# Redesigning a minibinder for an SgcJ/EcaC family oxidoreductase

The target is an SgcJ/EcaC family oxidoreductase from a Myxococcales bacterium.

Target sequence: MGDPGHDLAALVRRFNDAFNRVDLDAVIDLFAVDAIYVTLEGRVRRGRAAIRRELAPQFRGVFGRLTFEELDLAVDPTRGRVTLRWRCHHDLTAAAAGVGDELRRRAWRALYGRGAVWEGIDLLHLEGGMVVEKHTFTKALLPRARRARG

Starting minibinder: MKREEVFAKLVKFYFDKLFKAIEESNLDDERKEEYIKIVKNMYKLFIKLIDEFKSLEELKVVVEDVYSMILFAIYYDSGDYINAYKAAEKFLR

The predicted pose of the binder on its target:
């Protein structure tokens, strides 16, 4: 009950579960009000509104249906840091809303087939039961066309 | 010129650039044929749905995103990582 490392791991797993449920409101609620998100491209988004705008295409189906499989979880309770190593599975058969998002999804599907896989890590800074910083790193900028990660 | 013709001209402009990029790449013939098929099918899809766009600006944003996504894939698959990064810069930023 009072194990800080267990509490931090549980928080990150709830955060990851919210992504996997495609529940953007739940994801945003777990961010601190003034949180920052540094994207895989190095763009910095500050505050819940900016973070919501950055994440919204993913939750609208532009990249298909995403599932983030936990590969590893490293906890530093003294610093309130968690590193989550993940494998993202894209189901590119799931339709997106709107013509623009659907055309983007169809391009992704044409390049990567019915599904794509890529790996990355998130370094998460946690305070007061909330995500105050999320730094995303990936093995590649984009999934390779027709690539299956072995 | 009719609205749909202006829109189609914009789409053709970007897709012609994709065909040229495939032709000029160091990909083998089988890979080139795969990308040609992708580009042809996406071009047909844009033309089929062109009336769904409310403005040239809306269309431009989407076609540029798709152009950058496919251009990145061509360069990355061919091992031209410098040009792949340049193509991804607009799409990913």
């Amino acid at each position: 009950m009072g194990d800080p490392g267990h509490d931090l791991a549980a928080l990150v797993r709830r955060f990851n579960d919210a992504f996997n449920r495609v529940d953007l409101d739940a994801v945003i609620d777990l961010f601190a009000v003034d949180a920052i998100y540094v994207t895989l491209e190095g763009r910095v988004r500050r505050g819940r509104a900016a973070i919501r705008r950055e994440l919204a295409p993913q939750f609208r189906g532009v990249f298909g249906r995403l599932t983030f499989e936990e590969l590893d979880l490293a906890v530093d309770p003294t610093r309130g840091r968690v590193t989550l190593r993940w494998r993202c599975h894209h189901d590119l058969t799931a339709a997106a809303a709107g013509v623009g998002d659907e055309l983007r999804r169809r391009a992704w599907r044409a390049l990567y087939g019915r599904g794509a896989v890529w790996e990355g890590i998130d370094l998460l800074h946690l305070e007061g039961g909330m995500v105050v910083e999320k730094h995303t790193f990936t093995k590649a900028l984009l999934p390779r066309a027709r690539r299956a990660r072995g | 010129m009719k609205r749909e013709e202006v829109f189609a001209k914009l789409v053709k402009f970007y897709f012609d650039k994709l065909f040229k990029a495939i032709e000029e790449s160091n990909l083998d013939d089988e890979r080139k044929e795969e990308y040609i098929k992708i580009v042809k099918n996406m071009y047909k899809l844009f033309i089929k749905l062109i009336d769904e766009f409310k403005s040239l600006e809306e269309l431009k944003v989407v076609v540029e995103d798709v152009y950058s996504m496919i251009l990145f894939a061509i360069y990355y698959d061919s091992g031209d990582y410098i040009n792949a990064y340049k193509a991804a810069e607009k799409f990913l930023r």

All structures and binding changes here are computed predictions, not measurements.

## The target's helical face

The binder's I70, in helix 3, rests against the target's L111. What does I70->Y do?

Computed binding barely moves, so the starting design remains the parent sequence. Tyrosine keeps the L111 contact, reaches target A107 and hydrogen-bonds to its backbone. Binder contacts with target R104, L141 and L142 slip elsewhere, perhaps canceling the gain.

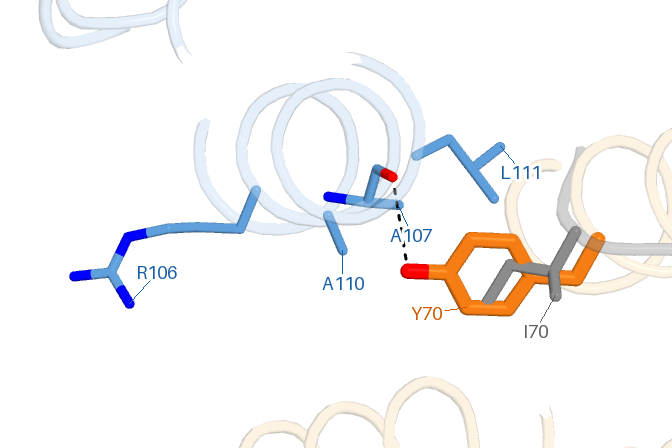
I70->Y near target A107 and L111, with the old side chain gray, the new one orange and target residues blue. Each close-up shows one of several predicted models, with close polar atoms joined by dashes; a bond that most other predictions lack is treated as absent in the text.

In the same helix, binder M69 lies against target R104 and W108. How does M69->D fare?

Computed binding goes up, and D69 enters the parent sequence. Aspartate still touches W108, now also hydrogen-bonding to it, and forms a salt bridge with R104. A carboxylate can pair with both the positive arginine and the indole NH, which likely outweighs the contacts that the binder's tail loses with target L141 and L142.

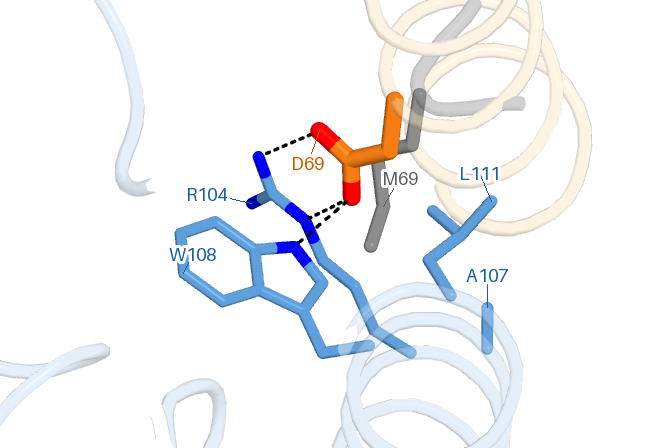
M69->D beside target R104 and W108.

## The target's loops and the flanks of its helix

Binder Y76 leans on target R144 and shares a backbone hydrogen bond with it, while the binder's terminal R93 grazes target R43. What follows from Y76->Q with R93->P?

The predicted result is a tie, and neither change is kept. Q76 finds no lasting partner, while P93 touches target G42. The R144 contacts seem dispensable, unless the proline makes up for them.

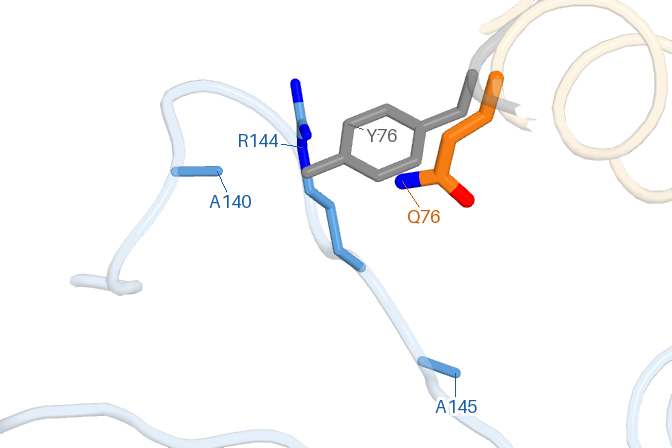
Y76->Q near target A140, R144 and A145.

Binder Y35 touches target L111, and M42 spans target L103, R106 and A107. Binder D65 and D69 both form salt bridges with target R104, and D69 also bonds to W108. What happens with Y35->I, M42->D, D65->W and D69->I together?

The combination is computed to be unfavorable and is dropped. The binder shifts position. I35 loses L111, and D42 trades its packing for a salt bridge with R106. W65 lies against the target's V62, F63, R104 and W108, and I69 against A107 and W108. Leaving R104 without either acidic partner is a plausible cause, though no single change can be blamed.

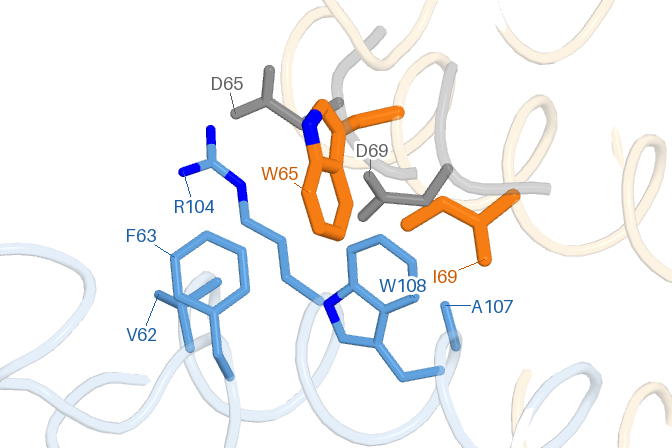
D65->W and D69->I among target V62, F63, R104, A107 and W108.

Binder D77 pairs with target R144 in a salt bridge, and binder L92 touches target E41. Do D77->S and L92->I make a difference?

Predicted binding stays about level, and the parent sequence stands. Neither new residue holds a steady contact with the target, which suggests that these peripheral interactions add little.

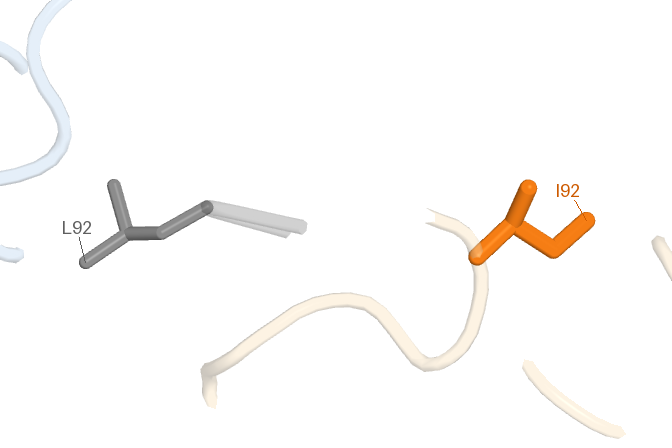
L92->I, with the old binder overlaid on the new pose and no target residue near enough to draw.

The binder's L45, in helix 2, meets target L103 and R106, while Y76 still lies on target R144. What about L45->Y with Y76->D?

The model scores the pair alongside the parent sequence, so it is left behind. Y45 touches and hydrogen-bonds to R106 but gives up L103. D76 replaces its predecessor's contacts with a salt bridge to R144. These exchanges may roughly balance, since exposed polar pairs must compete with water.

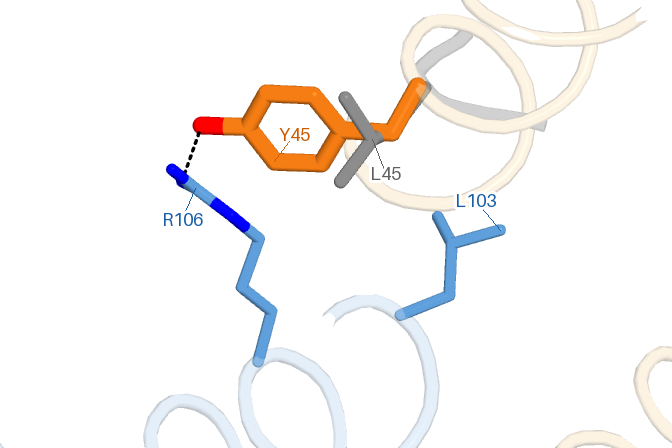
L45->Y beside target L103 and R106.

Binder Y35 sits against target L111. How does Y35->K compare?

Computed binding is essentially unchanged, and tyrosine stays. Lysine also touches L111, probably through the hydrocarbon part of its side chain, so an aromatic ring appears unnecessary here.

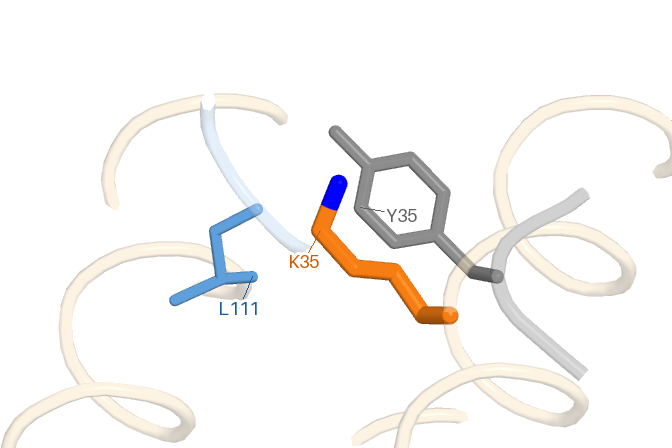
Y35->K next to target L111.

## Binder helix 2 along the target's helix

Binder I38 touches target A110 and L111, N41 has no steady partner, M42 covers target L103, R106 and A107, and F72 meets target L142. What comes of I38->V, N41->G, M42->Q and F72->L?

This variant scores above the parent sequence in the prediction, and all four changes carry forward. V38 keeps the same partners, and G41 still has none. Q42 rests on A107 and hydrogen-bonds to the backbone of L103 and A107. L72 touches both L141 and L142. Binder Y76 moves off target R144 and gains L142, while binder Y85 regains L141. The glutamine's bonds and a closer fit against the leucines could both help, but their effects cannot be separated.

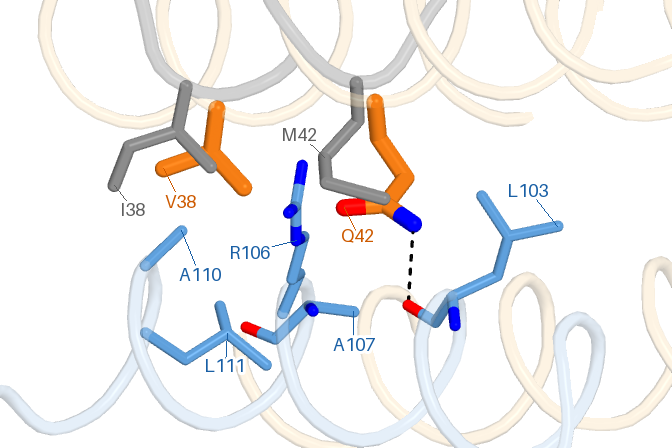
M42->Q and I38->V along target L103, R106, A107, A110 and L111.

Binder L45 now contacts only target R106. What is the effect of L45->F?

The change is computed to be neutral and is not adopted. Phenylalanine lies against R106 as leucine does, and the larger ring finds no further partner.

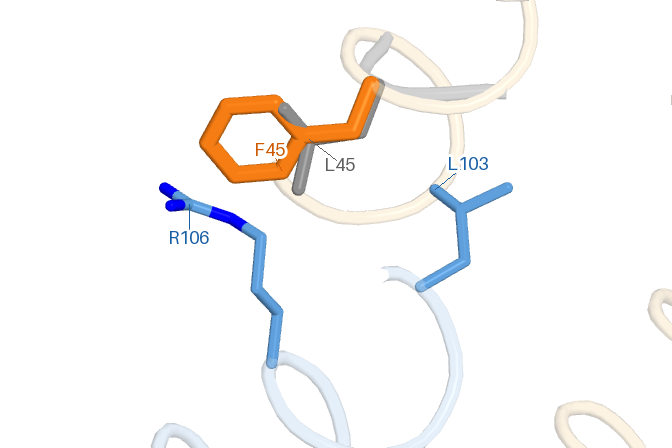
L45->F near target L103 and R106.

## Around the target's R104

Binder E52 touches target V99, V66 rests on target R104, D69 bonds to target R104 and W108, and E89 brushes target R43. How do E52->Q, V66->E, D69->H and E89->D fare together?

Computed binding goes down, and the parent sequence is retained. Q52 and D89 behave like the residues they replace. E66 touches R104 and A107 and bonds to the R104 backbone, but forms no salt bridge. H69 lies against target W108, L111 and Y112, hydrogen-bonding to Y112. Losing the D69 bonds may be the main cost, although crowding at position 66 could contribute, and binder Q42 also loses its bond to A107.

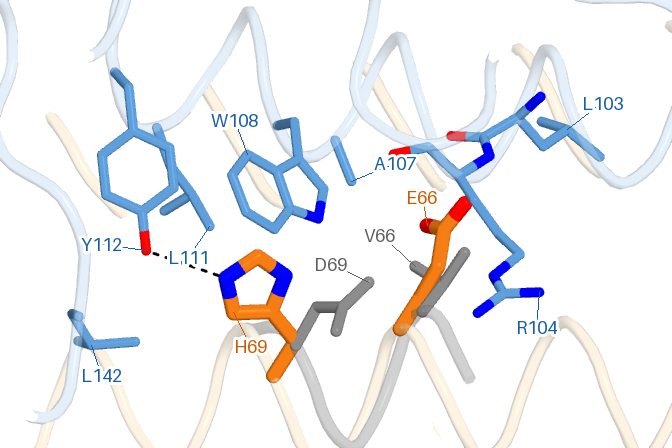
D69->H and V66->E near target R104, A107, W108, L111 and Y112.

Binder D65 forms a salt bridge with target R104, and E89 only skims target R43. What do D65->E and E89->Q do?

The prediction shows no real difference, so neither is kept. E65 touches R104 without the salt bridge, and Q89 hydrogen-bonds to the backbone of target E41. The bridge from position 65 may be expendable while D69 remains, or the new bond may offset its loss.

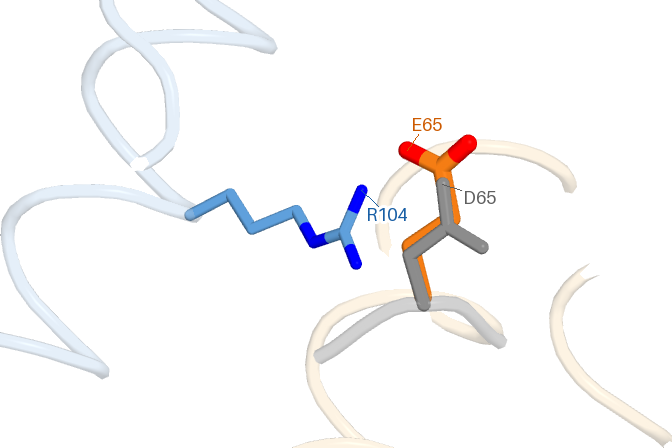
D65->E beside target R104.

Binder Y35 contacts target L111, which I70 only grazes. Binder V66 touches target R104, and K90 sits near that same positive charge. What results from Y35->H, V66->F, I70->V and K90->R?

Computed binding goes down sharply, and the set is discarded. H35 scarcely reaches L111, V70 has no steady contact, and R90 brushes target R43. F66 presses on R104 and A107. Meanwhile, binder Q42 loses its hydrogen bonds to the target backbone, and binder V62 leaves target L103. The bulky ring may prop the helices apart, though weaker packing on L111 could share the blame.

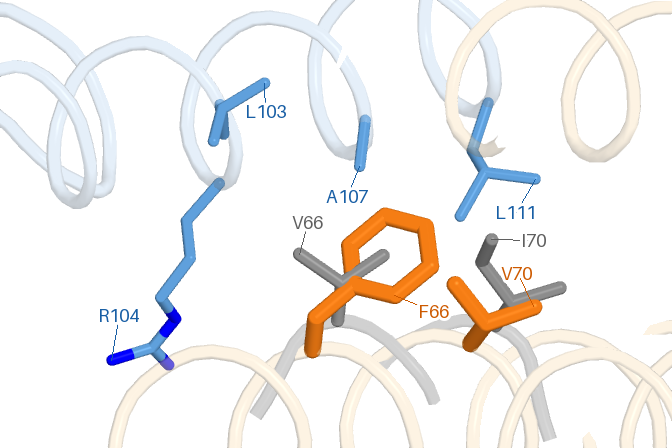
V66->F and I70->V facing target L103, R104, A107 and L111.

Binder F53 touches target G100 and L103, D69 holds target R104 and W108, E89 lies at the edge of target R43, and K90 is close to R104. What about F53->L, D69->E, E89->K and K90->N?

Predicted binding holds steady, and the parent sequence stays. L53 meets target V99 and L103, K89 makes a backbone hydrogen bond with R43, and N90 grazes R43. E69 loses W108 but keeps the R104 salt bridge. This suggests that negative charge is the key feature at 69, although removing the nearby positive K90 might mask a cost.

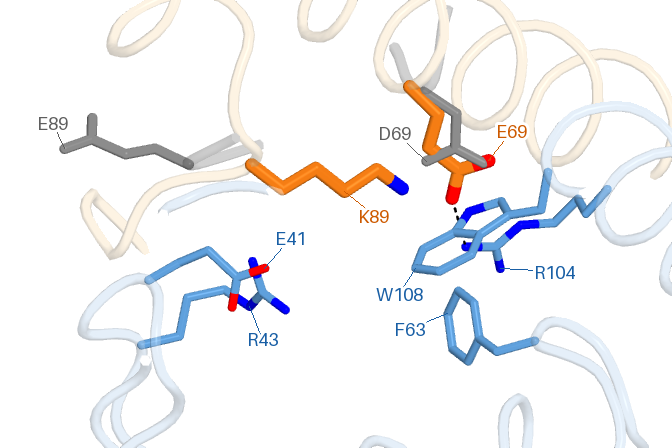
D69->E and E89->K with target E41, R43, F63, R104 and W108.

## The patch around target L111 and L142

Binder Y76 now lies on target L141 and L142. How does Y76->W score?

It is computed to be about even with the parent sequence and is not carried forward. Tryptophan covers the same leucines, while binder Q42 loses its bonds to the target backbone. That loss evidently need not lower predicted binding, so it may not explain the sharp drop in the V66->F round.

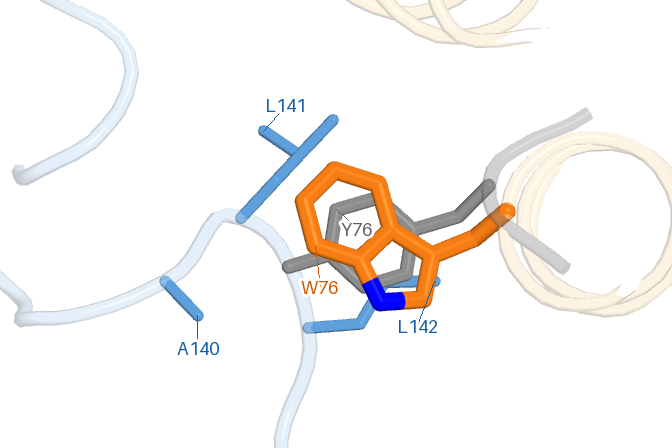
Y76->W against target A140, L141 and L142.

Binder A73 touches target L111, and R93 sits near the like charge of target R104. What happens with A73->Y and R93->P?

The pair is computed to be favorable and joins the parent sequence. Y73 lies against target L111 and Y112 and hydrogen-bonds to the L111 backbone, while binder I70 gains target A107. P93 has no steady contact. The tyrosine plausibly fills space that alanine leaves open. R93->P brought no gain in its earlier pairing, but relief of charge repulsion could contribute here.

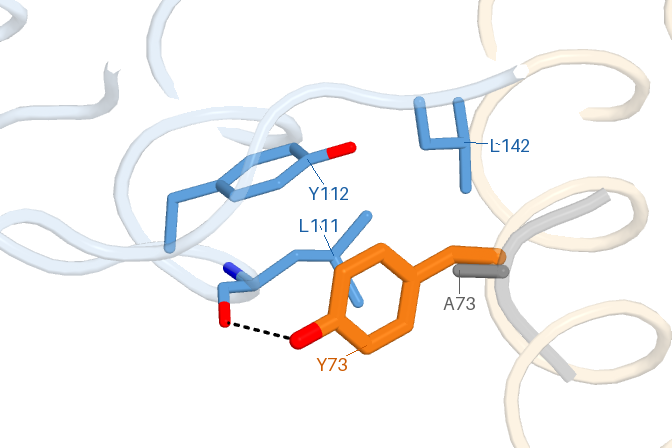
A73->Y beside target L111, Y112 and L142.

## The whole interface

The best design carries I38->V, N41->G, M42->Q, M69->D, F72->L, A73->Y and R93->P. It scores far above the starting design in computed binding, and its interface is predicted with confidence.

Final sequence: MKREEVFAKLVKFYFDKLFKAIEESNLDDERKEEYIKVVKGQYKLFIKLIDEFKSLEELKVVVEDVYSDILLYIYYDSGDYINAYKAAEKFLP

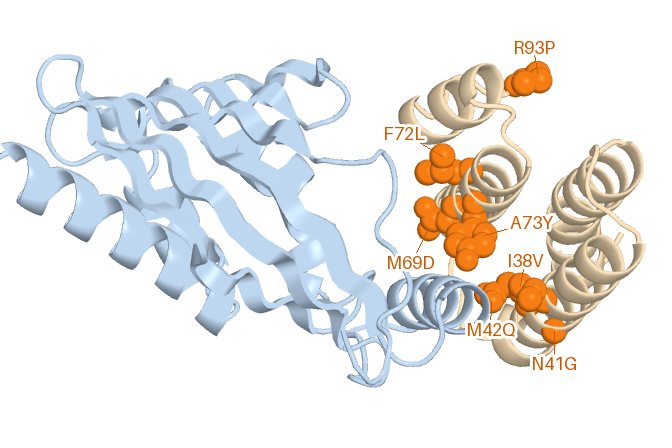
The final complex, with the target pale blue, the binder pale orange and side chains that differ from the start as orange spheres.

The predictions favor a binder whose helices 2 and 3 flank the target's V99 to Y112 stretch. The clearest preference is for an acid at binder position 69, where aspartate engages target R104 and W108, with D65 alongside. Binder F46, L49, F53 and V62 supply a hydrophobic seat for target L103, though only position 53 is varied, and it accepts leucine.

Glutamine at binder 42 reaching the target backbone, leucine at 72 against target L141 and L142, and tyrosine at 73 against target L111 and Y112 all belong to favorable groups of changes, without individual proof. Binder positions 45, 76 and the tail appear tolerant, and new polar contacts there bring no clear predicted gain.

The predictions argue against removing the acid at binder 69 or replacing the compact V66 with a larger residue, although the evidence for both cautions comes from rounds with several changes at once.